# Fitting a minibinder to the charged and nonpolar surface of BolA

How does a small protein hold on to a surface where positive charges sit beside oily side chains? The site considered here, on the cell division protein BolA, mixes arginine and lysines with valine, isoleucine and tyrosine. A binder has to cover the nonpolar groups without leaving the charges stranded, cut off from both water and a partner.

The target sequence: MTSEEIEQLVQDSLDLAEVRVSLEGGHASVIAVSERFADMSRVKKQQLVYGPLKPMITSGELHAVSIKTYTPVEWQRQKKLGMLS

The starting binder, 67 residues long: SLEEEAEEAQERFWKLFQKVLASNPKNPSKLIDLADEVIEKMEEEPEQAEKILDYGIKEFKKIAKQQ

In silico complex, binder last:
């Protein structure tokens, strides 16, 4: 699978404002942006995004997943910090 | 607070789960099922979060030994 296919799978499953996936071998790094995360604990946000990826982990296509979640406000703030570094 | 302590236990367990999964285990579906179960138990019984964490760690070790 490609990173774009994983992005689409997560987006279709969860209807997030934005999804970005980087794929290196069996390791997927996911950025997920949604207002839904404002009221969720850190682990629950991880579990929500992790859910669509379970079949690929079970099949062995993915071995590791790193997930970062943001509200849209947090994501804009995170992009500003990245510009200053 | 009790909720903050339970959330910290959840985070510790989730990080361990991700590390074990990254070691390319032979049966990832068992690890995934266990991880979901442990997190749900901690949410249902936050006062028992440390005991549930210890249980989850022990079960992960058992699954890792089977591989």

Nothing here has been measured, and every structure and outcome is a computer prediction.

At the start, the binder's first helix runs past target R42, V43, Q46, Q47 and Y50, while its second reaches K44, K54, I57 and T58. A script picks the mutations, which are always in the binder. Each variant is built on, and compared with, the best design so far, called the working design.

## Variant 1: N24→H + E37→A

Binder N24 lies in a loop and grazes target H63. E37, in the second helix, has no lasting contact with BolA.

Predicted binding is essentially unchanged, so the starting design stays. H24 rests against H63 and A37 touches nothing consistently, while binder E11 stops packing on target R42. The gain and loss may simply cancel.

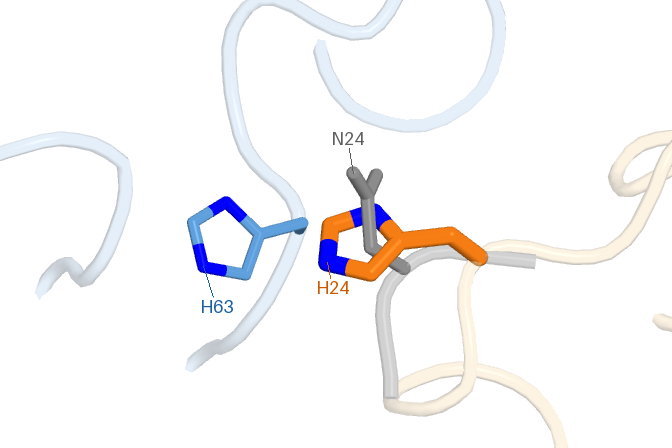
N24→H beside target H63, with the old side chain in gray, the new one in orange and target residues in blue. The close-ups each come from a single predicted structure, whose polar contacts are dashed; the discussion ignores those that don't recur across predictions.

## Variant 2: E7→H

Binder E7, early in the first helix, only brushes target S41 and R42.

The modelled interaction holds level, and the mutation is set aside. H7 settles against S41, but this small contact at the rim apparently offers no advantage over an acid near the arginine.

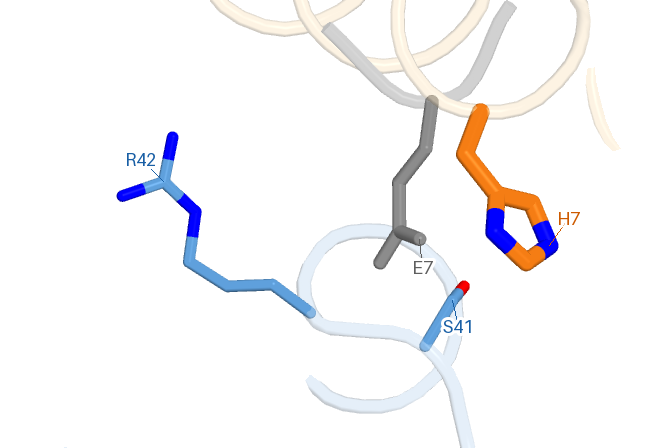
E7→H with target S41 and R42.

## Variant 3: F17→Y + D36→N + E43→M

In the binder's first helix, F17 lies against target Y50. In the second, D36 hydrogen-bonds to Q47 and forms a salt bridge with K54, while E43 packs and pairs with K44.

This is a far poorer predicted binder, and it is dropped. No reliable bound arrangement emerges. Removing two acids that face lysines is a plausible cause, though the hydroxyl added at 17 could also contribute.

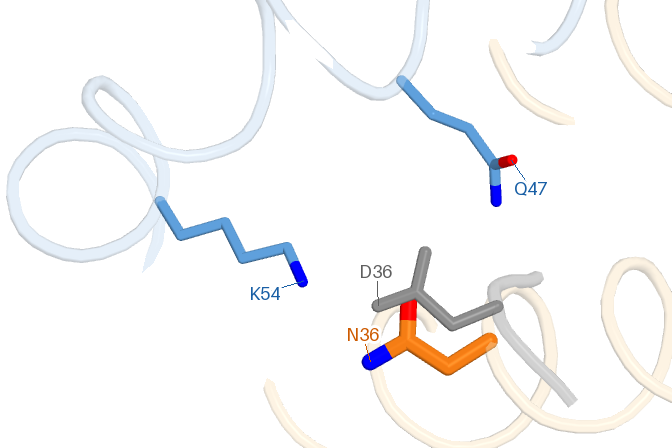
D36→N with target Q47 and K54, the variant superimposed on the earlier design's pose.

## Variant 4: Q18→L + D36→E

Binder Q18, in the first helix, hydrogen-bonds to the backbone of target V65. D36 engages Q47 and K54.

The pair is predicted to boost binding and becomes the working design. L18 trades the hydrogen bond for packing on Y50. E36 keeps the K54 salt bridge without the bond to Q47, and binder E43 stops packing on K44. Covering more of the tyrosine ring with a nonpolar side chain could explain the gain, but the mutations arrive together.

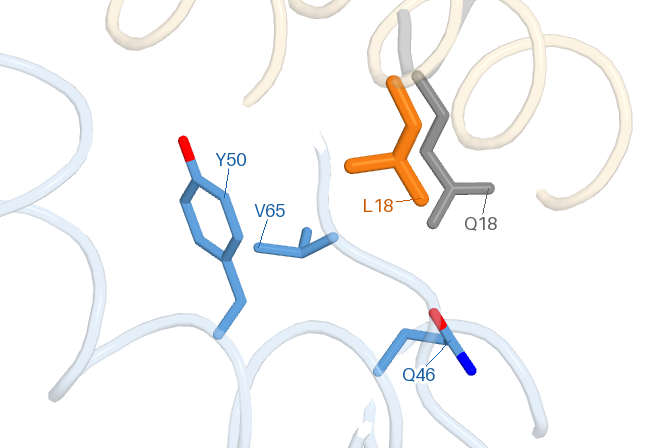
Q18→L among target Q46, Y50 and V65.

## Variant 5: E7→D + L21→F

In the working design, binder E7 now packs on target S41 and R42, binding the arginine through both its charge and its backbone. L21, late in the first helix, lies against Y50 and I57.

The modelled interaction gets much weaker, and neither mutation is kept. The complex has no dependable geometry to inspect. Phenylalanine may be too bulky here, or the shorter acid may give up useful contacts.

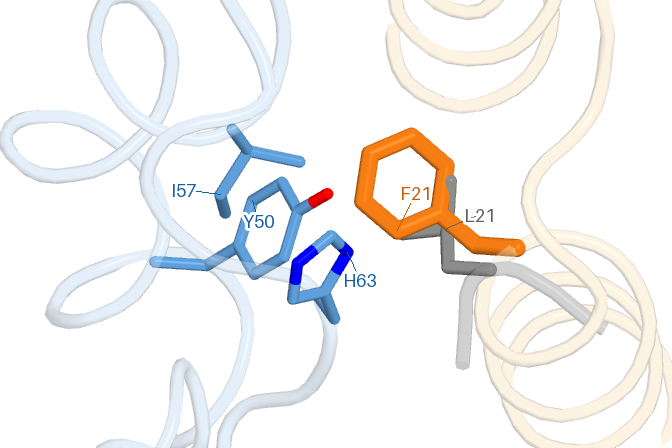
L21→F near target Y50, I57 and H63.

## Variant 6: L21→S

Binder L21 changes alone, a leucine in contact with target Y50 and I57 giving way to a small polar residue.

This is expected to help, and S21 is carried forward. Serine makes only glancing contact with Y50, I57 and H63, so added packing does not explain the result. Together with the phenylalanine variant, it suggests that bulk here hinders the fit of the surrounding helix.

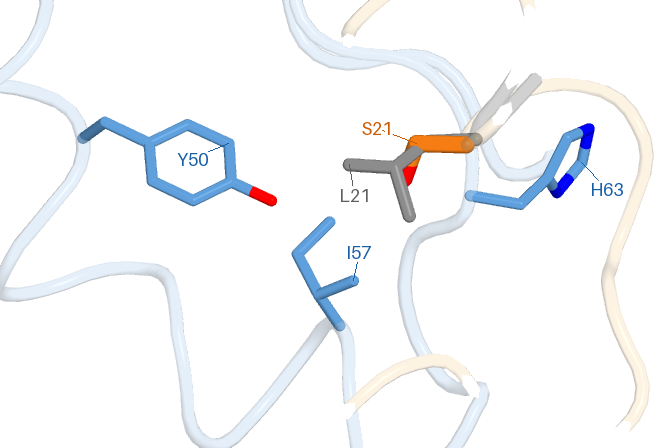
L21→S with target Y50, I57 and H63.

## Variant 7: S21→V + P25→R

Binder S21 skims target Y50, I57 and H63. P25, in the loop after the first helix, has no regular partner.

The result is a better predicted binder, and both mutations join the working design. V21 touches the same three residues just as lightly, and R25 makes no persistent contact in this model. The contacts leave the gain unexplained, though valine, being smaller than leucine, fits the idea of limited room at 21.

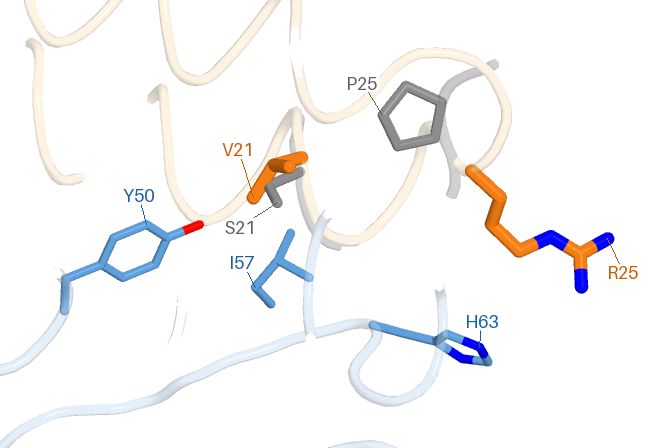
S21→V + P25→R near target Y50, I57 and H63.

## Variant 8: F17→N + I32→E

Binder F17 rests on target Y50. I32, from the second helix, packs against Y50, K54 and I57.

Binding is predicted to diminish sharply, so the working design stands. N17 loses steady contact with the target. E32 hydrogen-bonds to Y50 and still touches K54, but leaves I57, and binder P28 comes away from T58. One new hydrogen bond seems a poor exchange for two nonpolar side chains around the tyrosine.

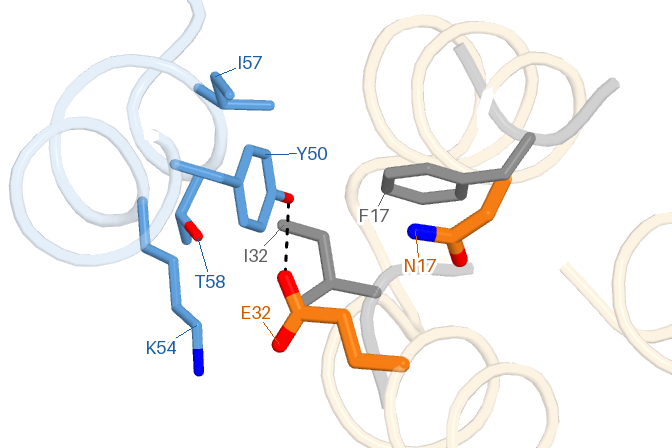
F17→N + I32→E with target Y50, K54, I57 and T58.

## Variant 9: L18→M + E36→Q

Binder L18 packs on target Y50, and E36 pairs with K54.

The modelled interaction gets weaker, and the variant is discarded. M18 reaches V65 as well as Y50, while Q36 holds K54 by a neutral hydrogen bond. Binder E7 also loses its salt bridge to R42. The two missing charge pairs may outweigh methionine's extra reach.

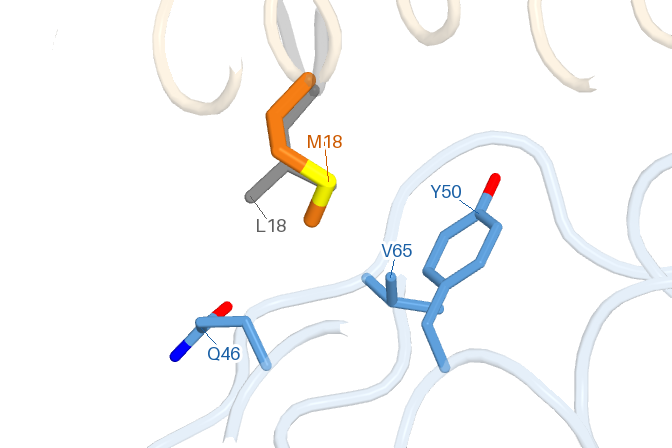
L18→M among target Q46, Y50 and V65.

## Variant 10: E11→D + P28→A + S29→A

Binder E11, in the first helix, packs and forms a salt bridge with target R42. Near the start of the second helix, P28 sits on I57 and T58, and S29 grazes T58.

These three are expected to help, and all are kept. Each new residue has the same contacts as the one it replaces, so no clear cause stands out. Alanine may steady the second helix, or aspartate may meet R42 at a better angle.

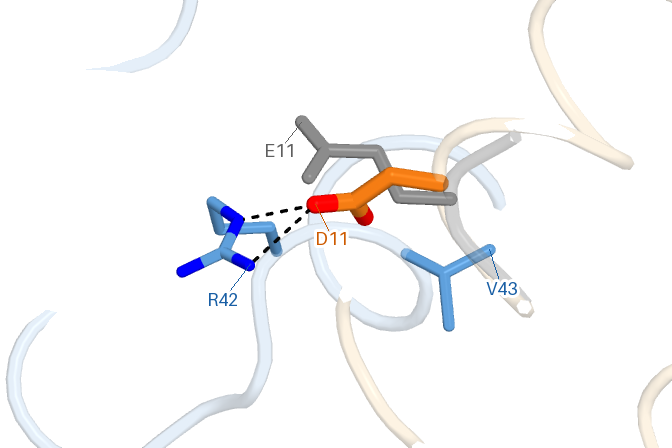
E11→D beside target R42 and V43.

## Variant 11: E7→D + E36→I

Binder E7 touches target S41 and holds R42 by packing, a backbone hydrogen bond and a salt bridge. E36 is the partner of K54.

The combination is expected to hurt badly and is rejected. The model cannot place the binder with any certainty. Isoleucine offers nothing to the lysine's charge, a likely liability, although the shortened acid at 7 cannot be ruled out.

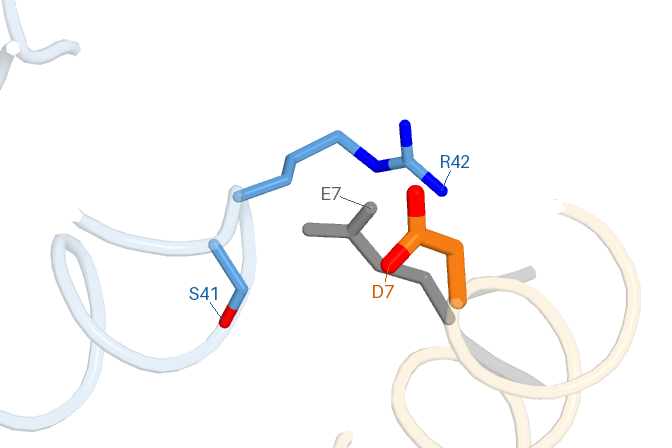
E7→D with target S41 and R42.

## Variant 12: I32→K

Binder I32, now packing on target Y50 and K54, is swapped for a positively charged residue.

This single mutation makes a much poorer predicted binder, with no trustworthy pose, and I32 stays. Lysine would put a like charge beside K54 and remove a branched nonpolar group from Y50. Since the variant with glutamate here also suffers, the position probably needs nonpolar packing more than either charge.

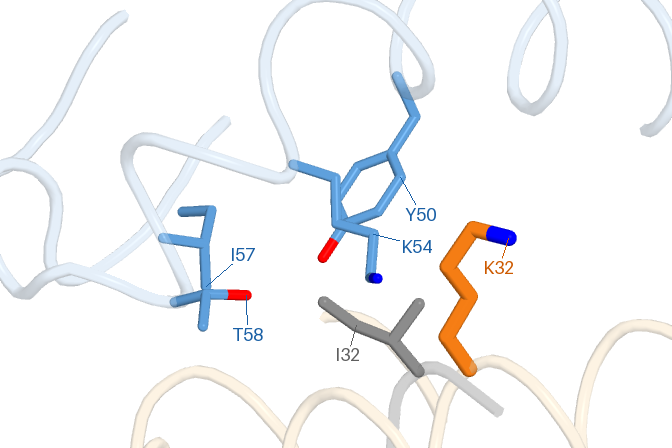
I32→K near target Y50, K54, I57 and T58.

## Variant 13: E36→D

Binder E36, paired with target K54, returns to the aspartate of the starting design.

Predicted binding hardly moves, and the working design retains E36. D36 makes the same salt bridge, presumably because the flexible lysine can meet either acid. This hints that L18 drives the gain in variant 4, though the rest of the binder has changed since then.

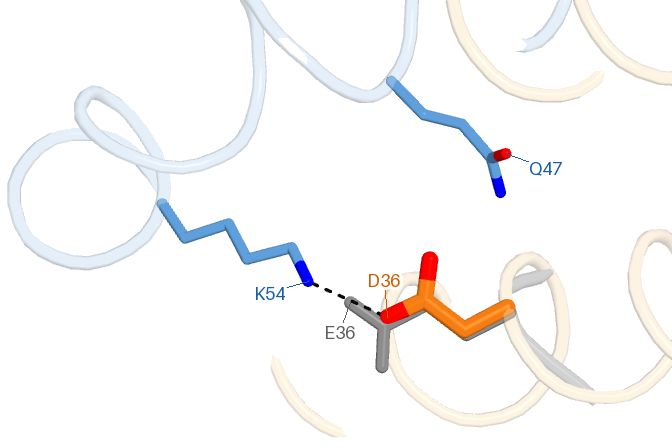
E36→D with target Q47 and K54.

## Variant 14: D11→K + W14→M

Binder D11 packs and pairs with target R42. W14, one helical turn along, spans V43, Q46, Q47 and Y50 and hydrogen-bonds to Q46.

The modelled interaction gets far weaker, and both mutations are abandoned. No convincing complex forms. Either could be responsible: lysine turns attraction to R42 into repulsion, and methionine lacks tryptophan's broad ring and its hydrogen-bonding NH.

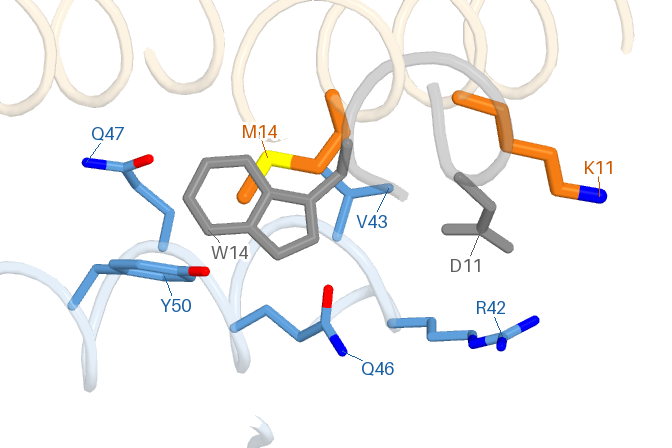
D11→K + W14→M with target R42, V43, Q46, Q47 and Y50.

## Variant 15: F17→L + E36→Q

Binder F17 lies on target Y50, while E36 forms its salt bridge with K54.

The pair is predicted to diminish binding severely and is not adopted. L17 keeps no stable target contact, and Q36 merely brushes Q47 and K54. Binder A22 and A28 also lose their packing on A64 and I57, respectively. The drop exceeds that of variant 9, which also has Q36, suggesting that leucine cannot stand in for the aromatic ring.

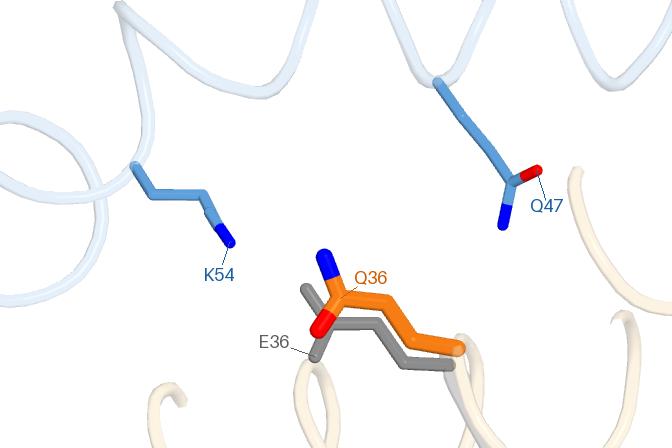
E36→Q beside target Q47 and K54.

## Variant 16: E7→D + N27→H

Binder E7 still packs on target S41 and R42, with a backbone hydrogen bond and a salt bridge to the latter. N27, in the loop, has no steady partner.

The modelled interaction gets stronger, and this becomes the working design. D7 retains only the salt bridge and H27 gains no lasting contact, so the contacts do not account for the improvement. With D7 tolerated here, F21 and I36 look the likelier causes of the losses in variants 5 and 11.

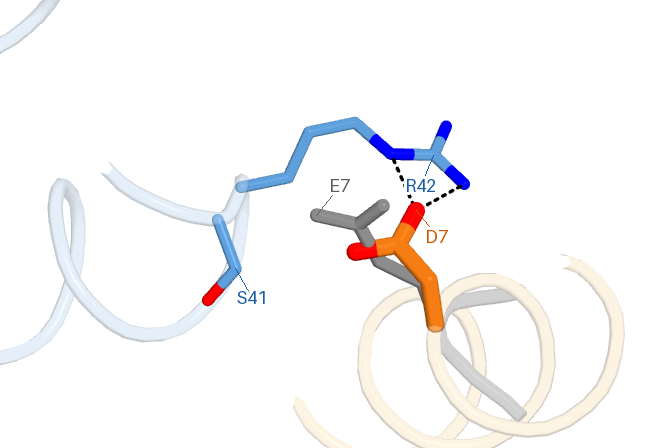
E7→D next to target S41 and R42.

## Variant 17: E8→G + R25→H

In the working design, binder E8 in the first helix forms another salt bridge with target R42. Loop residue R25 now packs against H63 and hydrogen-bonds to it.

This is a poorer predicted binder, so E8 and R25 remain. G8 has no steady target contact, and H25 leaves H63 and only grazes I57. Binder D7 also loses its bridge to R42, and W14 its packing on V43. Glycine may loosen the helix, while histidine may lack arginine's reach.

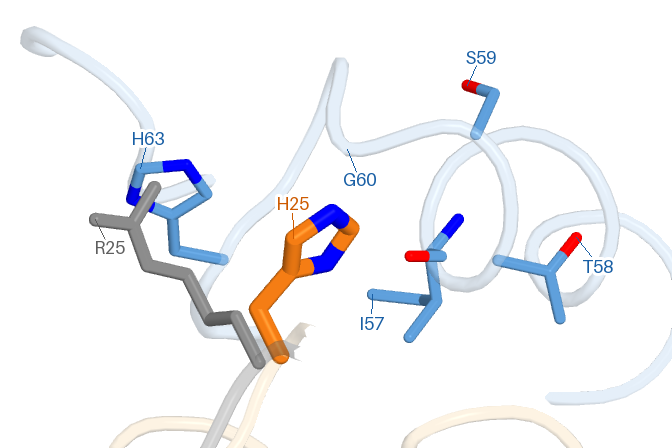
R25→H near target I57, T58, S59, G60 and H63.

## Variant 18: D7→S + W14→D

Binder D7 pairs with target R42. W14 covers V43, Q46, Q47 and Y50, with its hydrogen bond to Q46.

The changes are expected to hurt greatly and are left behind. The binder finds no credible position on the target. Putting a small acid where a large ring sat is the likelier cause, although serine also removes a salt bridge.

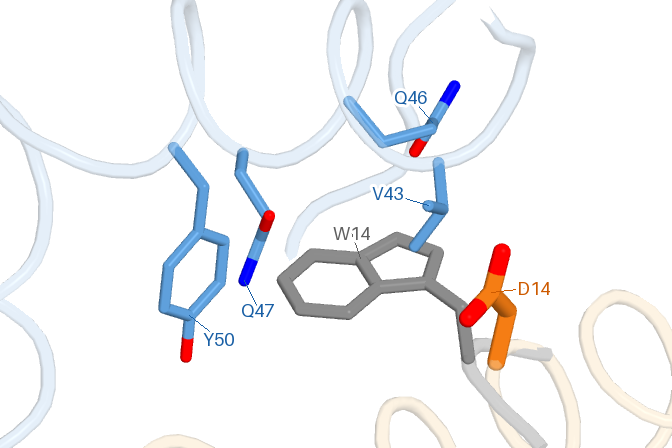
W14→D with target V43, Q46, Q47 and Y50, the variant overlaid on the earlier design's pose.

## The final design

Variant 16 is the best overall, a far better predicted binder than the start, with a confidently modelled interface. Relative to the start, it carries E7→D + E11→D + Q18→L + L21→V + P25→R + N27→H + P28→A + S29→A + D36→E.

Its sequence: SLEEEADEAQDRFWKLFLKVVASNRKHAAKLIDLAEEVIEKMEEEPEQAEKILDYGIKEFKKIAKQQ

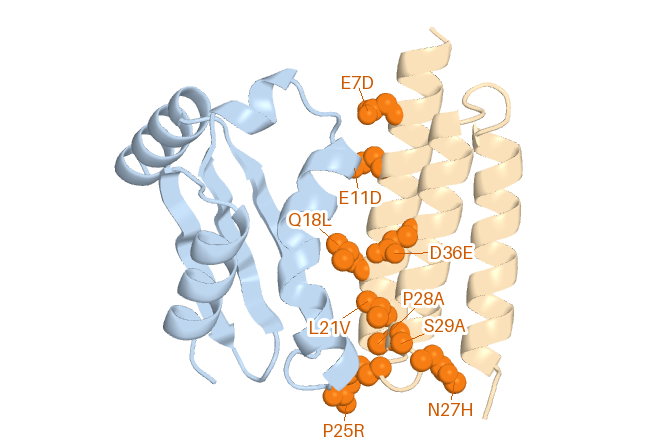
The whole final complex, with the target in pale blue, the binder in pale orange and side chains that differ from the start as orange spheres.

## What BolA wants from a binder

The predictions favor a nonpolar center built around target Y50. Binder W14 spans that tyrosine along with V43, Q46 and Q47, while F17, L18 and I32 surround it and I39 covers V43 and Q47. Large aromatics appear best at 14 and 17, though neither position is changed alone. Position 32 favors a nonpolar side chain, and 21 a small one such as serine or valine.

Around this center, the models favor acids facing the target's positive charges: binder D7, E8 and D11 at R42, E43 at K44, and either aspartate or glutamate at 36 for K54. At the edge, binder R25 reaches H63, and the small A22 and A28 rest on A64 and I57.

The changes to avoid, by these predictions, are a charge at 32, bulk at 21, replacing the rings at 14 or 17, and neutralizing or reversing the acids at 11 and 36. Extra contacts alone are a poor guide, since several variants gain one without improving predicted binding.